Q: What chemical problem does this site pose?

A: The target is the PTS EIIB type-3 domain-containing protein from Bacillota, and the binder is an antibody Fv with a heavy chain (HC) and a light chain (LC). The site mixes charges of both signs with greasy patches. Lysines K63, K65, K71 and K102 lie among the acids D39, D49, D66 and D70, while F38, L60, F64, F68 and Y99 offer hydrophobic surface. A binder must pair each charge with its opposite, cover the greasy parts, and satisfy polar groups such as N46 and Q67. No measurements enter here: the structures and the effects on binding are all computational predictions.

Residues marked HC or LC belong to the binder; unmarked ones belong to the target. Numbering runs sequentially along each chain, not by an antibody scheme. "The reference" is the best design so far, at first the starting design.

Target sequence: MKILLACNLGMSTSLLVEKIKEEAKKKNIDAEVDAVPFDKVALSVNQTDILLLGPQVRYLVNKFKDQFGDKIPVIEAMNMSDYALLKADNILRDAMDLYNKKK

Starting design: VH: QVHLVQSGSELKKPGASVKVSCKASGYSIASHRIKWVRQAPGQGLEWMGWISAFFGQTAYAQGFTGRFVFSLDTSVDTAFLEISSLKTEDTGIYYCATYVSYDSGGGSGGGDGKTVWGRGTLVTVSS VL: QSVLTQPPSASGTPGQSVNISCSGSSSNILSNAVYWYQQLPGTAPKLLIYRNFFRQSGVPDRFSGSKSDTSASLAISGLRSEDEADYYCATYDNNGTNMLFGGGTKLTVL

Backbone model:
């Protein structure tokens, strides 16, 4: 499966991607994890199962659902404190809970 | 209640142009993606492409990169398809479609909304 | 561009199950999500299944999608007369921005 983060790119985003990859590996979840600027999401729609927005762009969640909601089963903003504290286990758990409810 | 209201049937001669409209009722199209699909009489569906005001993005499928132009007027929530230099093989029904998400209050992710299709516009090109 | 191949017709009787196949290639179905559309006679198409097996809101669970290698299938159980329609599979092209439809399958419920 593919998990895509859409947020303002920076060093903390890269670190969060790596931590989510590590959590997926621990849980035996075969997942690709990547990040893109929010205006580049359209280039990755075909491959994306879970789209997670950075909390700084939470105000765009409904726009992203209108754009891609017929293609991407999970589109949500990450929890602010989980993002800030790099709680990759919480982020992955919440994303997978949403994904499994859709199946 | 979200609807896409398409303009009425068109009868044209080869070489002419046509402009099909697709008006959104009940919501703004500024954050949406409008897709266009053609269906020739008795034939299957053909994907033409899409347009979105969000980041100014437009895509045309192979075979639709020349005479076909998508546009939007967000001030009246209307998408347009213009076809120039009409050919008889352009005869068909032209559909617009979009996806409308519901407010996230009850929904938790993608796919909670609804796909909306116009009823189609018949364009007949005949000499 | 890749071609998606569907049988031109399928049939079943009320209460039975039917599968509608969609055959593609490594450049489409293998690498890309599959979608299924229903078109009732004289009406616009309707999305049934997105991203291989997710049902669009309001679609009964007797409709299900699956994908294996370069093939996809729409399964309809408990057939009803109102299921008589044309069914189209679709997938993304290789650049991931536009969709490609299969040729369609006319389902007759006898």

Q: The first mutant carries HC H32N in CDR-H1, HC S108H and HC G109N in CDR-H3, and LC Y50N in the light-chain framework. How does it compare with the reference?

A: The modelled interface deteriorates sharply, so the reference stays. There, HC H32 hydrogen-bonds to D66 and its backbone bonds to Q67, LC Y50 lies against D70, K71 and P73, and HC S108 and HC G109 only graze the target. The mutant's pose is too uncertain to read new contacts from. One plausible factor is that asparagine lacks the aromatic surface of LC Y50.

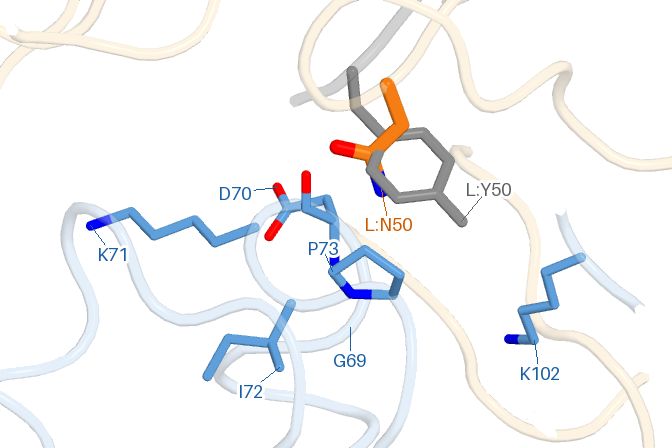
Close-up of LC Y50N, with the old side chain gray, the new one orange, and target residues G69, D70, K71, I72, P73 and K102 blue. Throughout, dashed lines are the polar contacts of just the one model drawn; the text goes by what most predictions agree on, which may be fewer bonds.

Q: What follows from HC S31I in CDR-H1 together with HC T115R in CDR-H3?

A: This mutant is expected to reduce affinity, and the reference is kept. HC S31 rests on K63, hydrogen-bonds to D66 and bonds to Q67 through its backbone; HC I31 merely brushes D66 and Q67. HC R115 gains packing against D70, where the threonine had no lasting contact. The likely cost is at position 31, since isoleucine's side chain cannot hydrogen-bond.

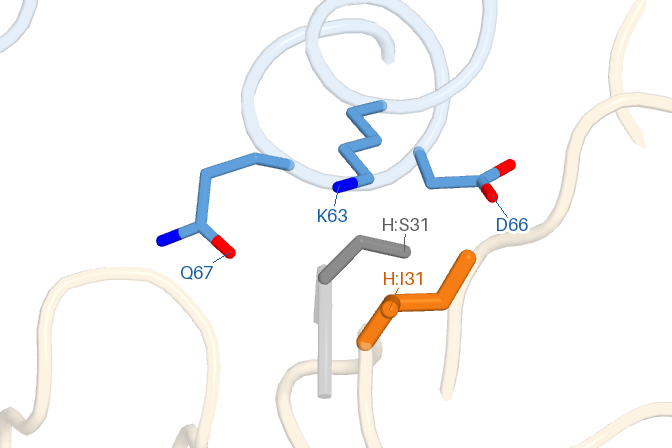
Close-up of HC S31I beside target residues K63, D66 and Q67.

Q: Now four edits go in together: HC S31Y in CDR-H1, HC S52D in CDR-H2, HC G110P in CDR-H3 and LC F53Y in CDR-L2. Does the reference change?

A: It does not; the modelled interface becomes far worse. HC Y31 keeps K63 and the backbone bond to Q67 but loses the hydrogen bond to D66. HC D52 still hydrogen-bonds to Q67, as the serine does. HC G110 gives up its backbone bonds to P73 and K102, and LC Y53 no longer rests on K103. Proline's limited capacity for backbone hydrogen bonding probably contributes, though four edits cannot be untangled.

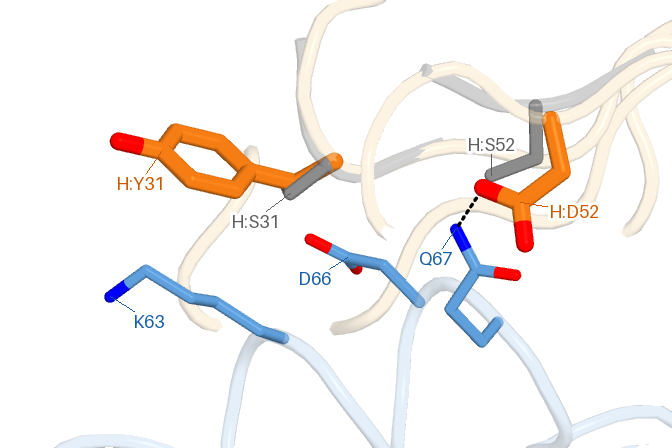
Close-up of HC S31Y and HC S52D with target residues K63, D66 and Q67.

Q: HC S52I in CDR-H2 is paired with LC Y50R in the framework. What is the predicted effect?

A: A large loss of affinity is expected, and the edits are dropped. In the reference, HC S52 hydrogen-bonds to Q67 and LC Y50 covers D70, K71 and P73. No trustworthy placement emerges for either new side chain, so the contacts cannot settle the cause. Isoleucine's inability to hydrogen-bond through its side chain may matter.

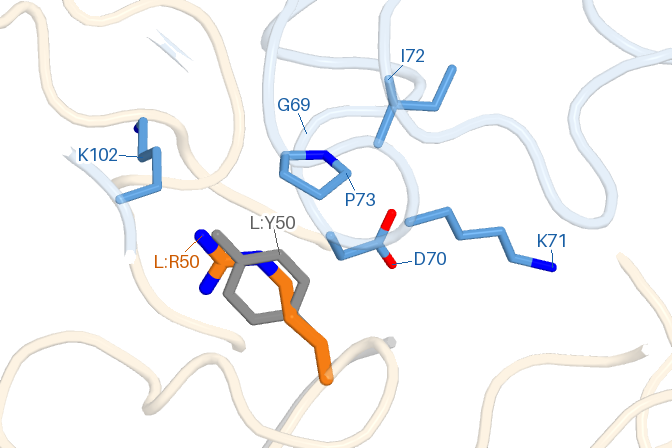
Close-up of LC Y50R with target residues G69, D70, K71, I72, P73 and K102.

Q: The next mutant combines HC H32R in CDR-H1 with LC Y92W in CDR-L3. Where does it land?

A: The modelled interface improves, and this mutant becomes the reference. HC R32 forms a salt bridge with D66 in place of the histidine's hydrogen bond, and its backbone stays bonded to Q67. LC W92 keeps the tyrosine's packing against N46 and K71 and adds a hydrogen bond to N46. Pairing a positive arginine with a negative aspartate is a sensible partial explanation, but the two edits are not separated.

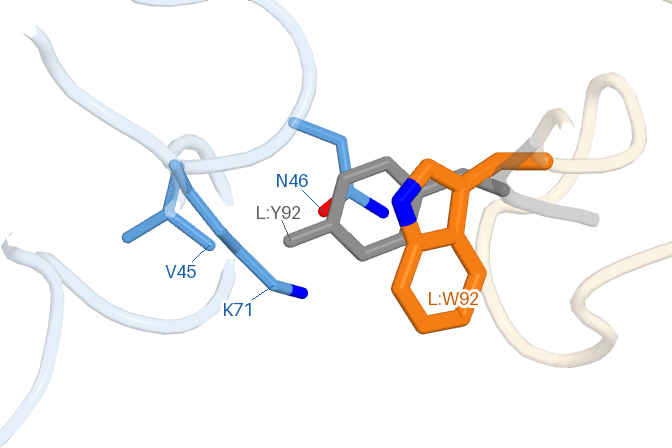
Close-up of LC Y92W with target residues V45, N46 and K71.

Q: Two CDR-H3 edits come next, HC Y99W and HC G109K. What do they do to the new reference?

A: They are expected to reduce affinity greatly, so neither is carried forward. HC W99 still lies against D66, G69 and D70 and gains a hydrogen bond to the backbone of K65, though it no longer packs against K65 itself. HC K109 only skims E76. HC D103 gains a salt bridge with K65, while LC Y50 loses K71 and LC R51 loses its packing on T48 and D49. Tryptophan's extra size may disturb the fit, but the contacts do not prove it.

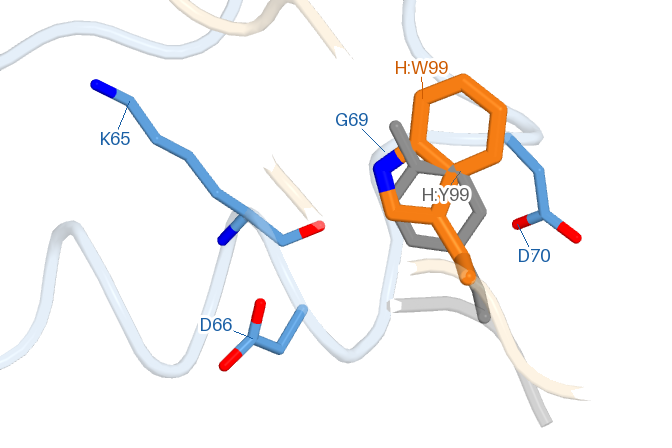
Close-up of HC Y99W with target residues K65, D66, G69 and D70.

Q: How does the interface respond to HC S52R in CDR-H2 plus HC G111V in CDR-H3?

A: It deteriorates severely in the model, leaving the reference in place. HC S52 had hydrogen-bonded to Q67, and HC G111 had sat lightly by G69 and K102. The mutant has no dependable pose to compare. Both edits add bulk, which may be hard to accommodate here.

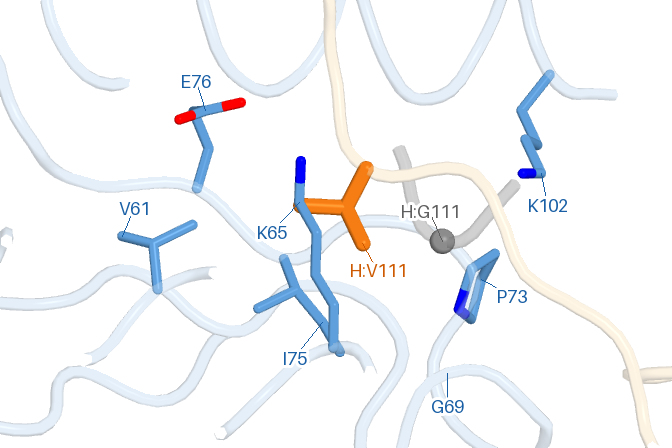
Close-up of HC G111V, laid onto the earlier design's pose, with target residues V61, K65, G69, P73, I75, E76 and K102.

Q: This mutant has HC S31D in CDR-H1, HC Y99F and HC S101R in CDR-H3, and LC N95S in CDR-L3. Is it better than the reference?

A: Yes, it is expected to enhance affinity, and all four edits move into the reference. HC D31 gives up the serine's hydrogen bond to D66 but forms a salt bridge with K63. HC R101 trades the serine's hydrogen bonds to D66 for a salt bridge and also reaches N62. HC F99 keeps D66, G69 and D70 but not K65, and LC 95 has no lasting contact either way. The new pairings of opposite charge probably help, though no single edit is isolated.

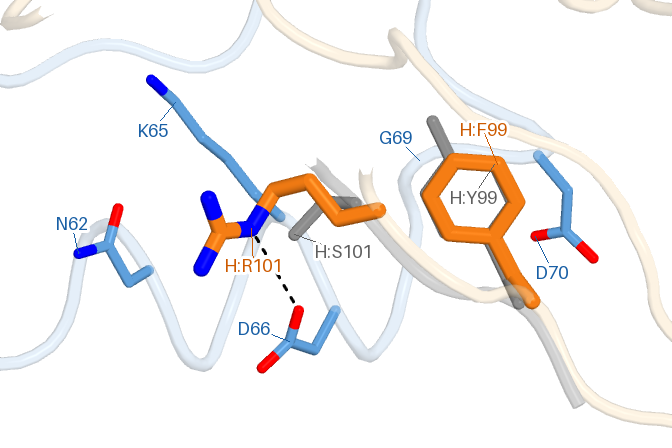
Close-up of HC Y99F and HC S101R with target residues N62, K65, D66, G69 and D70.

Q: What is predicted for HC F54L in CDR-H2 with LC G96P in CDR-L3?

A: The modelled interface is essentially unchanged, and the reference is retained. HC L54 keeps K63, F64 and Q67 but loses L60, which neighboring HC F55 picks up along with F64. LC P96 preserves the glycine's backbone hydrogen bond to N46, and LC N32 gains one to Q47. Leucine is also hydrophobic, which may be why it substitutes tolerably for phenylalanine.

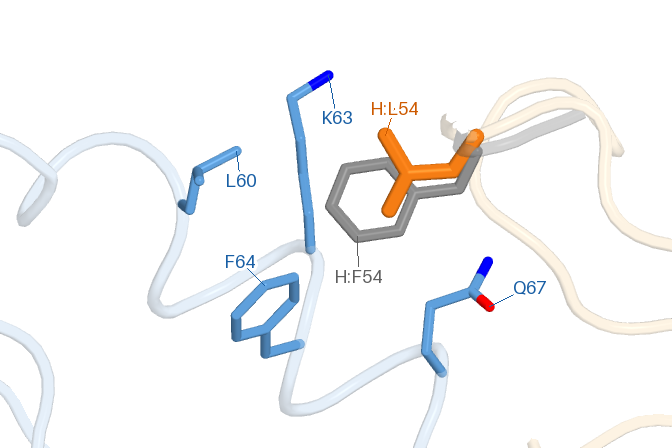
Close-up of HC F54L with target residues L60, K63, F64 and Q67.

Q: HC S52G in CDR-H2 joins HC F99I in CDR-H3. What happens?

A: Predicted affinity falls steeply, so the reference stands. HC G52 loses the serine's hydrogen bond to Q67, and the backbone bonds from HC D31 and HC R32 to Q67 vanish too. HC I99 actually touches more residues than the phenylalanine, adding Q67 and F68, so contact number alone does not account for the result. Glycine has no side chain with which to hold Q67, a likely part of the cost.

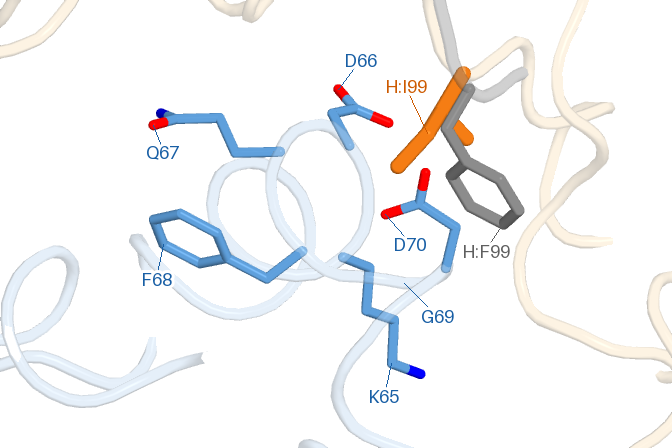
Close-up of HC F99I with target residues K65, D66, Q67, F68, G69 and D70.

Q: Consider HC F54A in CDR-H2, HC F99R and HC G107A in CDR-H3, and LC Q56L in CDR-L2, all at once. What is the outcome?

A: The modelled interface is much worse, and nothing is adopted. The reference has HC F54 against L60, K63, F64 and Q67, and HC F99 against D66, G69 and D70; HC G107 and LC Q56 make only glancing contact. With no reliable pose for the mutant, the cause stays open. Alanine's small side chain would plausibly cover less of the greasy surface.

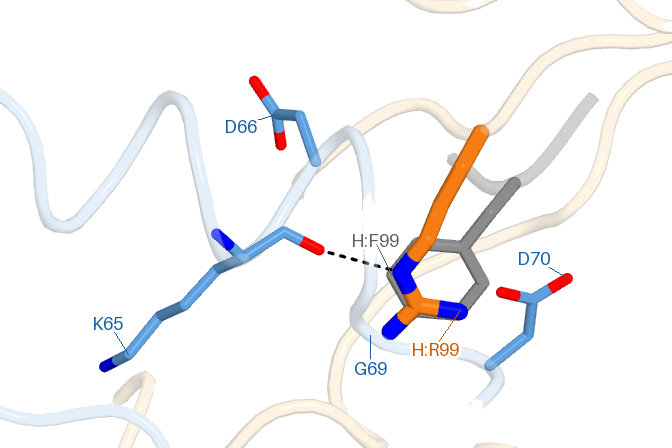
Close-up of HC F99R with target residues K65, D66, G69 and D70.

Q: HC T58L in CDR-H2 is tried with HC F99Y in CDR-H3. Which way does the prediction go?

A: Neither way: affinity is expected to stay about level, and the reference is not replaced. HC 58 has no lasting target contact before or after. HC Y99 remains on G69 and D70 but loses D66. Both residues at 99 are aromatic and similar in size, which fits the small effect.

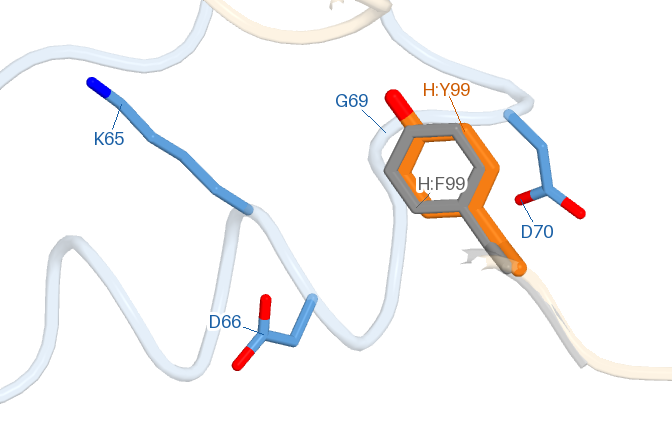
Close-up of HC F99Y with target residues K65, D66, G69 and D70.

Q: What if HC F54Q in CDR-H2 and LC Y35Q in CDR-L1 enter together?

A: The modelled interface deteriorates heavily, and both are discarded. HC Q54 hydrogen-bonds to Q67 but abandons L60, K63 and F64. LC Q35 loses the tyrosine's faint touch on D70 and K71. The backbone bonds from HC D31 and HC R32 to Q67 also disappear. A polar side chain is probably a poor match for the greasy part of this patch.

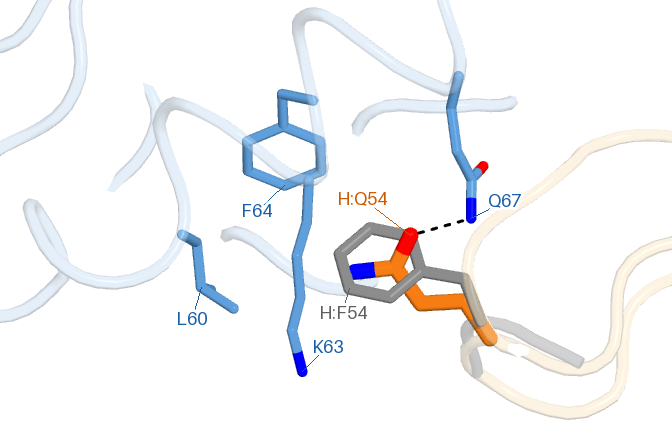
Close-up of HC F54Q with target residues L60, K63, F64 and Q67.

Q: Two more CDR-H3 edits, HC G110V and HC T115A, are made. Do they help?

A: No, they are expected to reduce affinity, and the reference remains. HC V110 rests against K102 but loses the glycine's backbone hydrogen bond to it. HC A115 drops a marginal contact with D70. Valine's added bulk may disfavor the backbone arrangement that glycine allows.

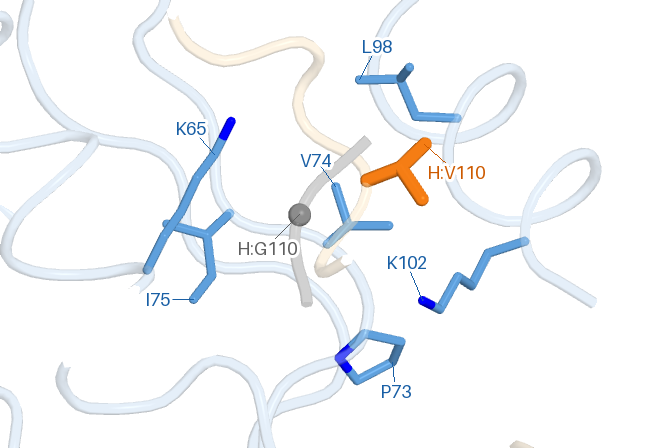
Close-up of HC G110V with target residues K65, P73, V74, I75, L98 and K102.

Q: A mutant takes HC R32Y in CDR-H1, HC R101S and HC G111A in CDR-H3, and LC N32F in CDR-L1. How does it fare?

A: Very poorly: a large drop in affinity is predicted, and the reference holds. HC Y32 keeps its packing on D66 and backbone bond to Q67 but loses the salt bridge. HC S101 regains hydrogen bonds to D66 but gives up its own salt bridge and N62. HC A111 and LC F32 both gain packing, on K65 and G69 and on Q47 respectively. Removing two positive charges facing D66 is a reasonable suspect.

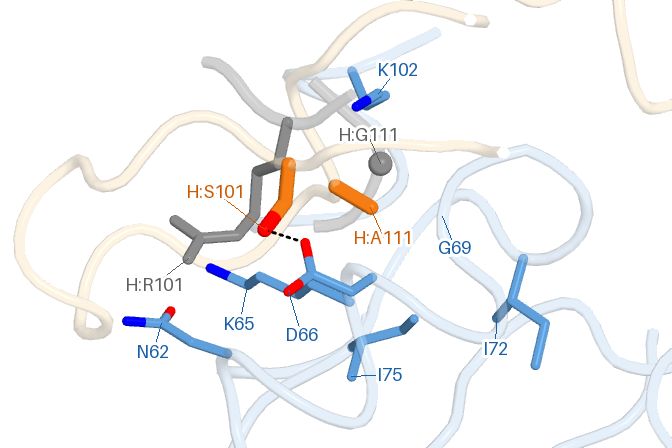
Close-up of HC R101S and HC G111A with target residues N62, K65, D66, G69, I72, I75 and K102.

Q: HC F55M in CDR-H2, HC F99R in CDR-H3, LC Y50K in the framework and LC F54I in CDR-L2 form the next set. What does the model say?

A: It says the interface is far weaker, and the set is rejected. In the reference, HC F55 covers F38 and D39, HC F99 covers D66, G69 and D70, LC Y50 covers D70, K71 and P73, and LC F54 covers P73, Y99, K102 and K103. The mutant's pose cannot be trusted in detail. All four edits remove an aromatic ring, which may be the shared fault.

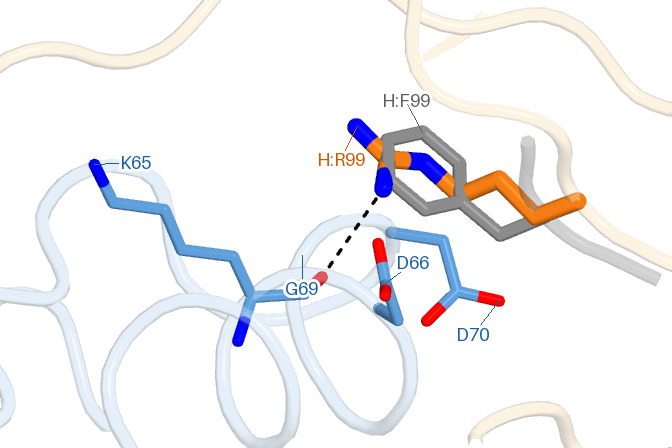
Close-up of HC F99R with target residues K65, D66, G69 and D70.

Q: HC F54L in CDR-H2 returns, this time with HC Y102D in CDR-H3. Does the new partner matter?

A: The modelled interface improves, and both edits enter the reference. HC L54 again keeps K63, F64 and Q67 while losing L60, and HC F55 gains F64. HC 102 has no lasting target contact as tyrosine or aspartate. The contacts therefore do not explain the gain, and it cannot be assigned to either edit.

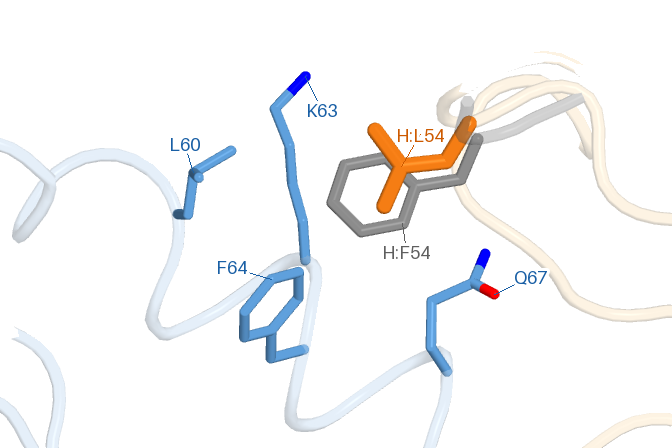
Close-up of HC F54L with target residues L60, K63, F64 and Q67.

Q: Finally, HC L54D in CDR-H2, HC R101Y and HC S108I in CDR-H3, and LC R51A in CDR-L2 are combined. What results?

A: Affinity is expected to fall sharply, and the reference survives. HC D54 gains a salt bridge with K63 but loses F64. HC Y101 loses the salt bridge with D66, and HC I108 gains packing on K101 and K102. LC A51 keeps only P73, losing the arginine's salt bridge with D49 and its hydrogen bonds to the backbone of N46, Q47 and T48. Alanine can replace neither the charge nor the hydrogen bonds, a probable share of the damage.

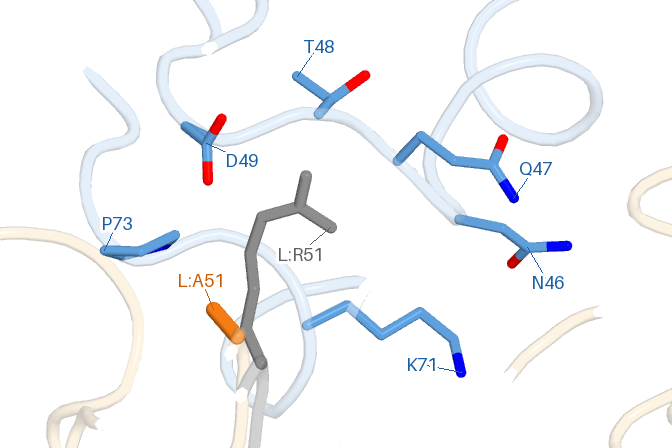
Close-up of LC R51A with target residues N46, Q47, T48, D49, K71 and P73.

Q: Which design is best overall?

A: The one that added HC F54L and HC Y102D. Relative to the start it carries HC S31D, H32R, F54L, Y99F, S101R and Y102D, with LC Y92W and N95S, and its modelled interface is far better.

Final design: VH: QVHLVQSGSELKKPGASVKVSCKASGYSIADRRIKWVRQAPGQGLEWMGWISALFGQTAYAQGFTGRFVFSLDTSVDTAFLEISSLKTEDTGIYYCATFVRDDSGGGSGGGDGKTVWGRGTLVTVSS VL: QSVLTQPPSASGTPGQSVNISCSGSSSNILSNAVYWYQQLPGTAPKLLIYRNFFRQSGVPDRFSGSKSDTSASLAISGLRSEDEADYYCATWDNSGTNMLFGGGTKLTVL

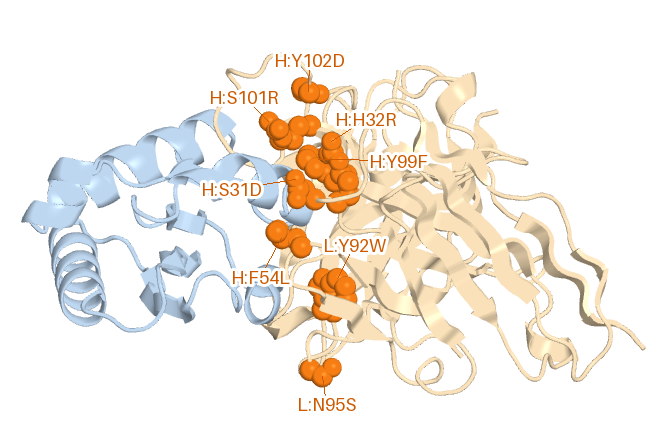
The whole final complex, with the target pale blue, the binder pale orange, and the side chains that differ from the start shown as orange spheres.

Q: What does this target want from a binder?

A: The predictions favor matched charges first. An acid at HC 31 suits K63, and arginine at HC 101 suits D66. Arginine at HC 32 also appears in the best design, though there only its backbone bond to Q67 is listed. LC R51 is worth keeping for D49 and the nearby backbone.

Next come hydrophobic and aromatic side chains. HC 54 accepts phenylalanine or leucine, while mutants with alanine, glutamine or aspartate there do badly. HC 99 accepts phenylalanine or tyrosine, but tryptophan, isoleucine and arginine all occur in failing mutants. Keeping the aromatic residues at HC 55, LC 50 and LC 54 is favored, as is tryptophan at LC 92, which packs on K71 and hydrogen-bonds to N46.

Small residues matter too. HC S52 holds Q67, and all four replacements tried there sit in much weaker mutants. Glycine looks best at HC 110 and HC 111, where larger residues accompany losses. Most of these edits were tested in company, so each lesson is a lean, not a proof. The things to avoid are bulk at those glycines, polar or very small side chains at HC 54, and loss of the ring at LC 50.